User: Which surface of the MaoC domain protein dehydratase from Alphaproteobacteria does this 94-residue minibinder cover?

Target: MTRTIATPGQFLEMVGEILGPSEPVTITQKMIDQFAEATGDHQWIHVDVDRASREMPGGKTIAHGYLTLSLLAGLQNAIYRVEGVGRAINYGANKLRLIAPVPVGSQVQLTQTISGAERIDGGVKVSIDNLFTIVGQERPVLAVETIGLFFDEPAA

Starting binder: MSPYQFWEEEGKPYLGVFADKEGGKLSDKAKEIIKIVIEESAKILDVKVSELKINLDPNKAFPAIIELTDDEWDRLFENLEEKVEDKIEKVLRR

Co-folded model of the target and the binder:
Amino acid sequence: MTRTIATPGQFLEMVGEILGPSEPVTITQKMIDQFAEATGDHQWIHVDVDRASREMPGGKTIAHGYLTLSLLAGLQNAIYRVEGVGRAINYGANKLRLIAPVPVGSQVQLTQTISGAERIDGGVKVSIDNLFTIVGQERPVLAVETIGLFFDEPAA
Amino acid sequence: MSPYQFWEEEGKPYLGVFADKEGGKLSDKAKEIIKIVIEESAKILDVKVSELKINLDPNKAFPAIIELTDDEWDRLFENLEEKVEDKIEKVLRR
């Protein structure tokens, strides 16, 4: 169920809350190939299915670490939405750890913790701790702190 | 890709050393990196290299794989980067 956050200001009361996990997304070879094409990273470990079947652990290609990170926005949209927002900006990220490879066929979930929130001019600056996990595995595959700016709607 | 990767397969953790093999053979640099990772792992785990469960196969994408317990995985995950980062960087820069 997607959590509704009534206004950007509500984040100020949510520090320490855990949101999610998201519904999982299955990592397909098509997704990996499209990401390789978009970024120019065609390393064989991502795109050469036949070679991976012989040389990789488990016989599978793996997603680019940055592909996993790039799923954040879509997975987050399934976790919460913010009303009363005029603009939302991805301000930055800290402490990115690419912890473990994500084999093709893996089902990836996102769990978020609101780690900080502070009032800024016209909105709220929110820090979120993000953990990406694979269904059936205990350890996370990616961790990152993201910082979002959520500006209130302009006065009507 | 990082020269080493922490990996879990069917609930069994391991540490793999990646080596791309142009021309079908492990380079001298790859062999040095494998040695660095193995030796620093043994130091962190407070064991001899001979006590590590190492699988060597130069024909695999990960020519060196260290099978780990959950505790060993956690200890290496927390400590290995600090011990190997500068050594691996020096090898790769040559």
């Amino acid at each position: 169920m997607t959590r509704t956050i009534a206004t950007p200001g509500q984040f100020l009361e949510m520090v320490g809350e855990i949101l999610g996990p998201s519904e999982p997304v299955t990592i397909t070879q098509k997704m990996i190939d499209q990401f390789a094409e978009a970024t120019g990273d065609h390393q064989w470990i991502h795109v050469d299915v036949d070679r991976a079947s012989r040389e990789m652990p488990g016989g599978k290609t793996i997603a680019h670490g940055y592909l996993t990170l790039s799923l954040l926005a879509g997975l987050q949209n399934a976790i919460y939405r913010v009303e009363g927002v005029g603009r939302a900006i991805n301000y930055g990220a800290n402490k990115l750890r690419l912890i473990a490879p994500v084999p093709v066929g893996s089902q990836v979930q996102l769990t978020q913790t609101i780690s900080g929130a502070e009032r800024i001019d016209g909105g709220v600056k929110v820090s979120i701790d993000n953990l990406f996990t694979i269904v059936g595995q205990e350890r996370p595959v990616l961790a990152v702190e993201t910082i979002g700016l959520f500006f209130d709607e302009p006065a009507a | 890709m990082s020269p080493y990767q922490f990996w879990e397969e069917e609930g069994k953790p391991y540490l793999g050393v990646f080596a791309d093999k142009e021309g079908g053979k492990l380079s001298d640099k790859a062999k040095e990196i494998i040695k660095i990772v193995i030796e620093e792992s043994a130091k962190i785990l407070d064991v001899k290299v001979s006590e590590l469960k190492i699988n060597l196969d130069p024909n695999k994408a990960f020519p060196a794989i260290i099978e780990l317990t959950d505790d060993e995985w956690d200890r290496l995950f927390e400590n290995l980067e600090e011990k190997v980062e500068d050594k691996i960087e020096k090898v790769l820069r040559r």

Model: It covers a patch made mostly of loops, with some helix. The target offers nonpolar contacts at W44, I45, P57, I99 and P101, exposed backbone at R54 and E55, and a positive charge at R139, which pairs with the binder's E8, D70 and D74. All structures and outcomes here are computational predictions, so each effect on binding is computed rather than measured in an experiment.

User: The first step combines E9S, K60E and D74N in the binder. How does it fare?

Model: It scores below the starting sequence, which remains the parent. In the parent, E9 on the first strand grazes the target's P57 and G58, loop residue K60 hydrogen-bonds to the target's R54 backbone and rests against E55, and D74 on the second helix forms a salt bridge with R139. The variant has no reliable pose. A negative charge beside E55 and the loss of one near R139 could both hurt, but their effects cannot be separated.

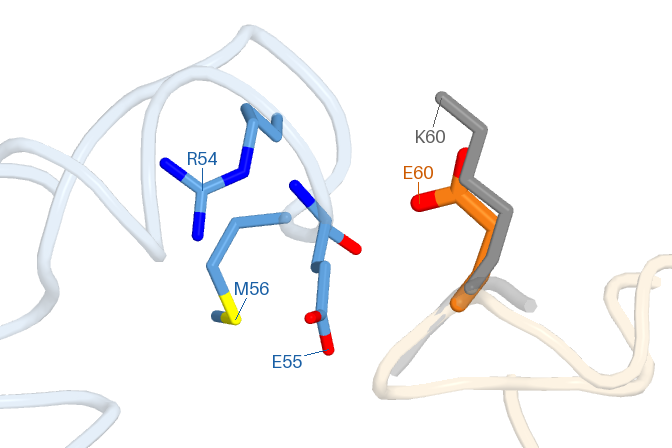
Binder substitution K60E near the target's R54, E55 and M56, with the old side chain gray, the new one orange and target residues blue. Dashes in these pictures mark polar contacts in a single prediction; some don't hold up in repeat predictions, and the text doesn't count them.

User: What about Y14M, K60Y and A61V?

Model: The calculation disfavors them, so the parent stays. Binder Y14, on the second strand, has no lasting target contact, while K60's neighbor A61 sits against the target's W44 and E55 and forms a backbone hydrogen bond with E55. The variant cannot be placed with confidence. Bulkier side chains may crowd this closely fitted loop.

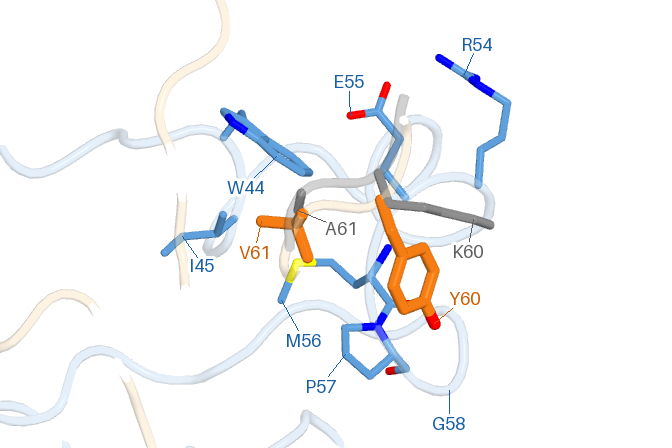
A61V and K60Y beside the target's W44, I45 and R54 through G58.

User: And W73Y alone?

Model: Predicted affinity is higher, and Y73 enters the parent sequence. Both rings lie against the target's R139 from the binder's second helix, and aromatic faces generally suit arginine's flat, charged tip. The smaller ring may fit better, though the contact itself is unchanged.

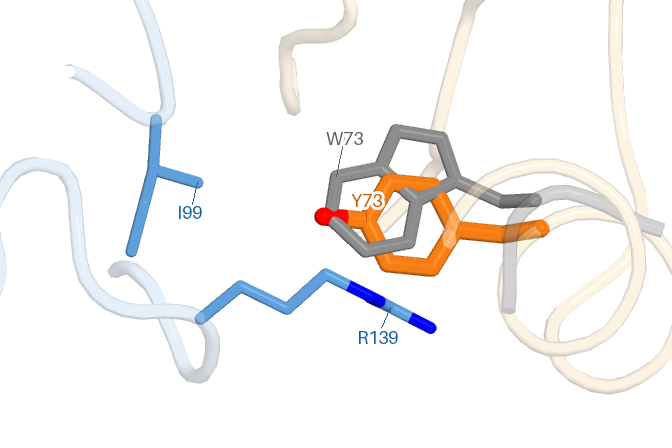
W73Y with the target's I99 and R139.

User: What does R75K do?

Model: It is predicted to be tolerated, scoring about level with the parent, and is not kept. Neither side chain at this helix position steadily touches the target. A hydrogen bond from binder D20 to target W44 disappears at little apparent cost.

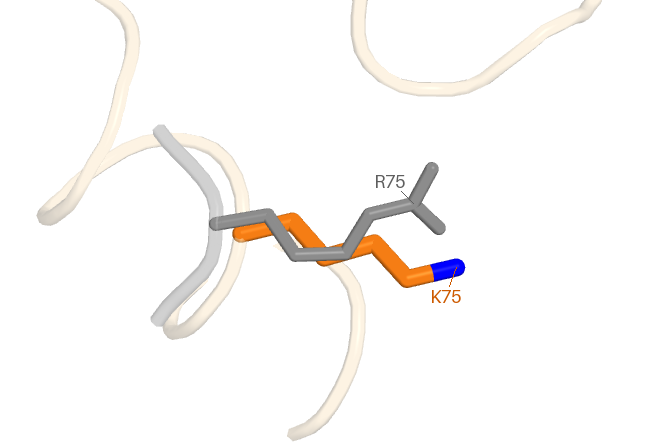
R75K, with no target residue close enough to be drawn.

User: How do Q5N, F6L and S27T perform together?

Model: They are expected to enhance affinity, and all three are carried forward. On the first strand, Q5 only brushes the target's P101, whereas N5 rests on it and hydrogen-bonds to the I99 backbone. F6 skims I99 through P101, whereas L6 bonds backbone to backbone with I99. Loop position 27 stays out of contact. The binder's M1 also reaches target I62, W7 meets A100, and the F77 backbone bonds to R97. The strand seems to settle closer to the target, although no single substitution can take the credit.

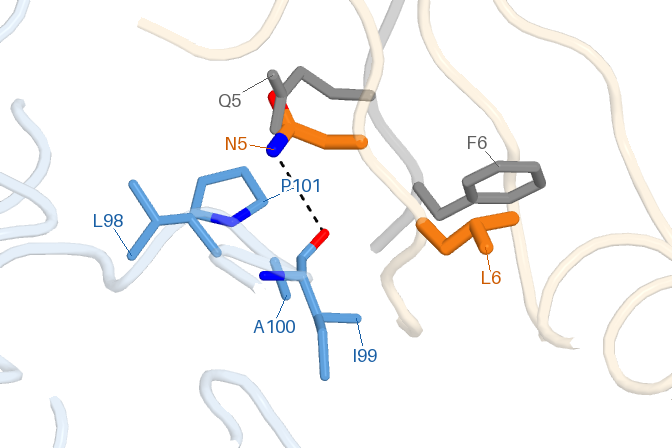
Q5N and F6L along the target's L98, I99, A100 and P101.

User: What happens with A61Y and F77W?

Model: The pair scores far below the parent and is dropped. Binder A61 nestles against target W44 and bonds to the E55 backbone, while F77, on the second helix, lies over R97 and I99. With both enlarged, no trustworthy pose emerges. Crowding at either site is plausible.

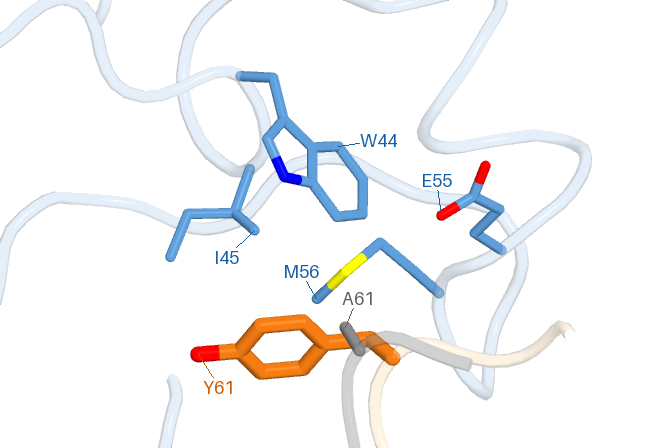
A61Y among the target's W44, I45, E55 and M56.

User: And E9Q by itself?

Model: Predicted affinity is lower, so E9 stays. Glutamine grazes the target's P57 and G58 just as glutamate does. Elsewhere, binder D74 regains a salt bridge with R139, but N5 and L6 lose their bonds to the I99 backbone and W7 leaves A100. That loosening of the strand may be the cost, though the local contacts do not reveal why removing the charge causes it.

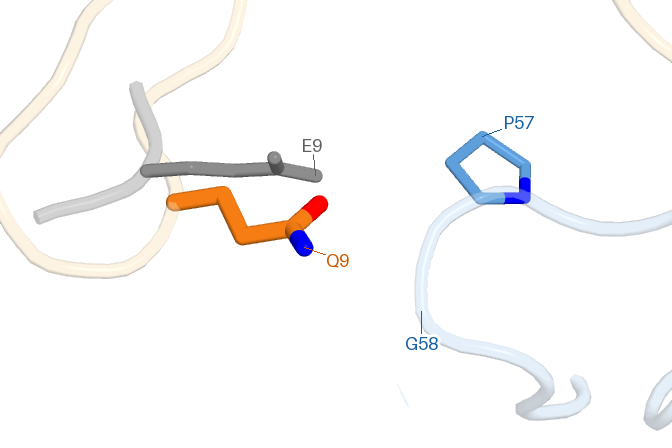
E9Q next to the target's P57 and G58.

User: How about S2W with E8D?

Model: This step is predicted to be severely damaging and is discarded. Binder S2, in the opening loop, lightly touches target L98. E8 lies along Q137 and R139, engaging both the backbone and the charge of R139. The variant's placement is uncertain. Aspartate keeps the charge but may lack the reach, or tryptophan may be too large beside L98.

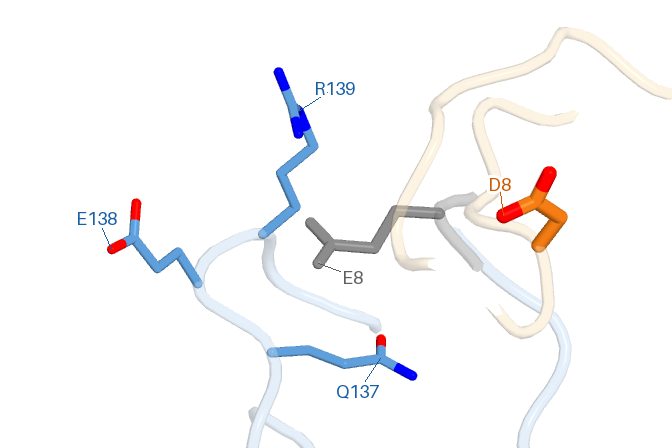
E8D laid onto the earlier design's pose, with the target's Q137, E138 and R139.

User: What comes of E9D, F18T and Y73V?

Model: The calculation strongly disfavors them, leaving the parent unchanged. Binder E9 is at the edge of the interface, but loop residue F18 covers target I45 and Y73 leans on R139. No dependable complex is modelled for the variant. Replacing both rings with small, branched side chains probably removes useful packing, and the shorter acid at position 9 may contribute.

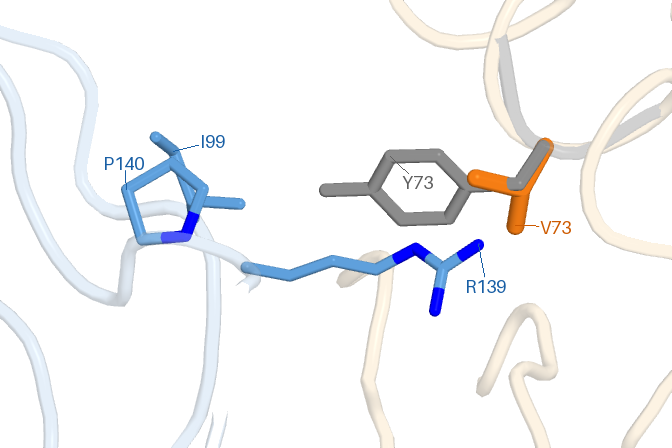
Y73V overlaid on the earlier design's pose, near the target's I99, R139 and P140.

User: What is the effect of L6E?

Model: It is expected to reduce affinity sharply, so leucine stays. Binder L6 bonds to target I99 through its backbone, which glutamate could also do in principle, yet the model finds no convincing pose. A charge may be poorly accommodated near the nonpolar I99, or may unsettle the strand that presents this backbone.

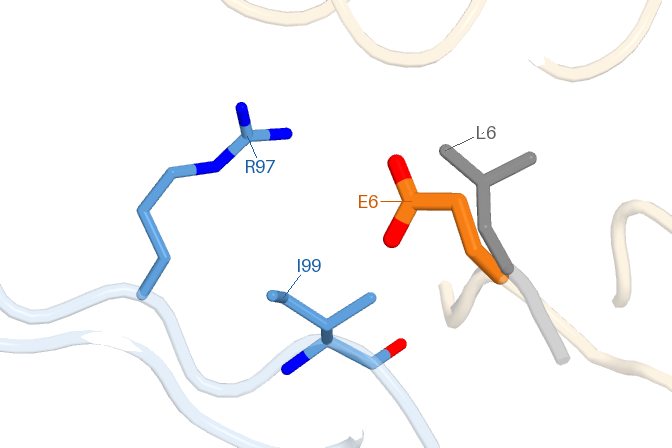
L6E placed on the earlier design's pose, with the target's R97 and I99.

User: And G11M, F18L and A61V?

Model: Predicted affinity is much lower, and none is kept. In the parent, loop residue G11 skims target R139, F18 rests on I45, and A61 fits against W44 and the E55 backbone. The variant has no well-defined binding position. Enlarging A61 again coincides with a loss, but the loop glycine and the F18 ring could matter as much.

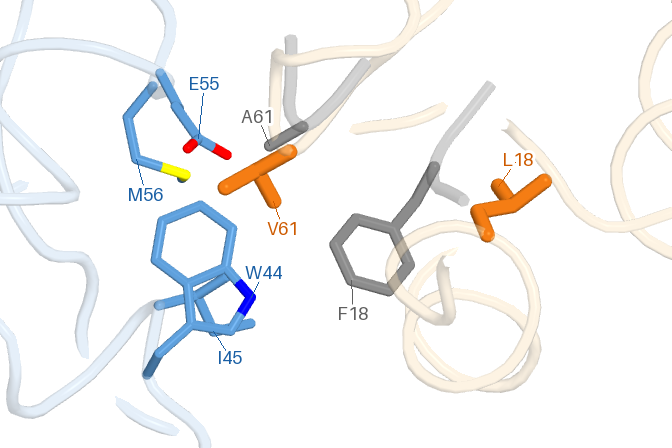
A61V and F18L on the earlier design's pose, with the target's W44, I45, E55 and M56.

User: Where do S2P and P13L land?

Model: They score above the parent and both join it. Binder P2 packs against target L98, which serine only brushes, and L13 on the second strand keeps proline's contact with R139. Binder E8 loses its salt bridge with R139 but gains a bond from its own backbone to Q137 and another to the E138 backbone, while A61 picks up M56. Better nonpolar contact and the repositioned E8 may together explain the gain.

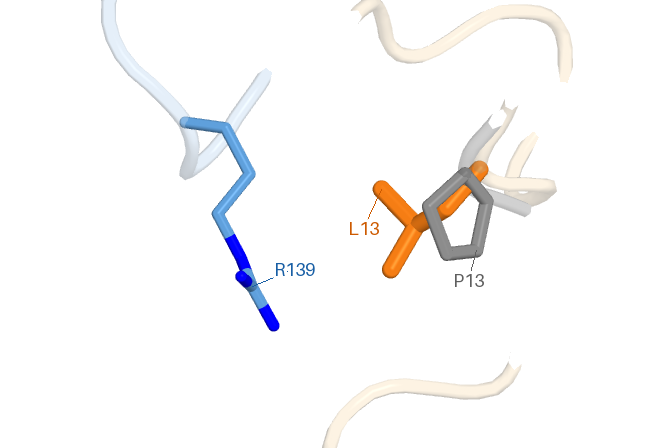
P13L beside the target's R139.

User: What about L6I, E9R and L13W?

Model: They are strongly disfavored by the calculation and are set aside. The parent's L6 bonds to the target's I99 backbone, E9 lies at the fringe of P57 and G58, and L13 touches R139. The variant cannot be reliably positioned. New branching on the strand, a reversed charge and extra bulk at R139 are all possible causes.

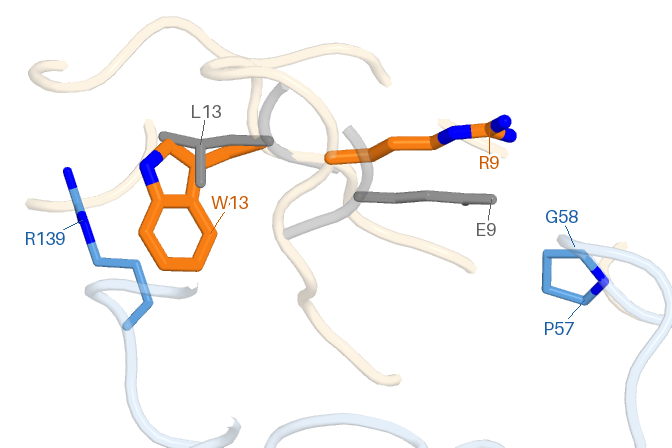
E9R and L13W superimposed on the earlier design's pose, with the target's P57, G58 and R139.

User: How do F62Y and F77Y compare with the parent?

Model: They are predicted to be advantageous and form the new parent sequence. Binder loop residue 62 still lies on target P57, and residue 77 still covers R97 and I99, with its backbone bonded to R97. Binder N5 gains contact with A100, and A61 loses M56. Neither hydroxyl finds a target partner, so the contacts leave the improvement largely unexplained.

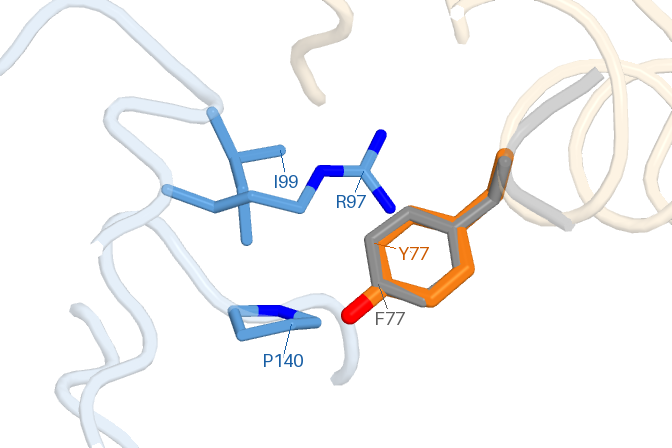
F77Y with the target's R97, I99 and P140.

User: And D20E with Y77F?

Model: The calculation is essentially neutral, so the parent is retained. The longer acid at binder loop position 20 hydrogen-bonds to target Q43 instead of W44. F77 still covers R97 and I99, though its backbone bond to R97 is absent here. This suggests that the hydroxyl at 77 is not essential.

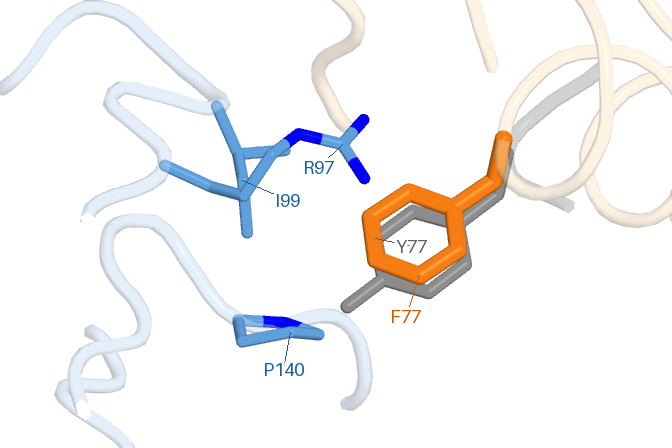
Y77F near the target's R97, I99 and P140.

User: What do M1Q, Y77L and L80I do?

Model: Predicted affinity is about the same, and they are not adopted. Binder Q1 keeps methionine's contact with target I45 but loses I62. L77 holds on to I99 and gives up R97, while helix position 80 has no stable contact either way. Binder K21 also comes near the like-charged target R51. The contacts do not explain why these changes cost so little.

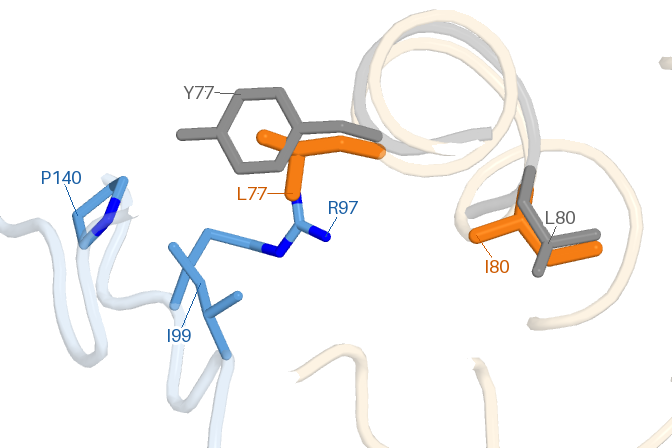
Y77L and L80I with the target's R97, I99 and P140.

User: Which design is best overall, and what does this target want?

Model: The best carries S2P, Q5N, F6L, P13L, S27T, F62Y, W73Y and F77Y. It scores far above the start, with a confidently predicted interface.

Final binder: MPPYNLWEEEGKLYLGVFADKEGGKLTDKAKEIIKIVIEESAKILDVKVSELKINLDPNKAYPAIIELTDDEYDRLYENLEEKVEDKIEKVLRR

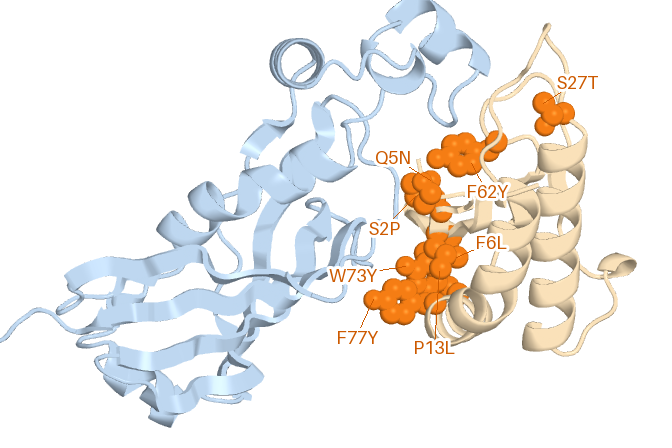
The whole final complex, with the target pale blue, the binder pale orange and side chains that differ from the start as orange spheres.

The predictions favor a first strand held close to the target's L98 through P101, with proline at binder position 2, a short amide at 5 and leucine at 6 to support bonds to the I99 backbone, and W7 against P57, A100 and P101. Around target R139, they favor tyrosine over tryptophan at 73, accompanied by L13 and the acids E8, D70 and D74. The favored designs also keep K60 and a small A61 along the target's R54 and E55 backbone, with rings at 18 and 62 over I45 and P57. Position 77 appears to accept tyrosine, phenylalanine or leucine against I99.

The clearest things to avoid are glutamate at 6 and glutamine in place of E9, each disfavored on its own. Enlarging A61, replacing K60, shortening E8 and removing the rings at 18 or 73 also look unfavorable in the predictions, though that evidence comes only from combined substitutions.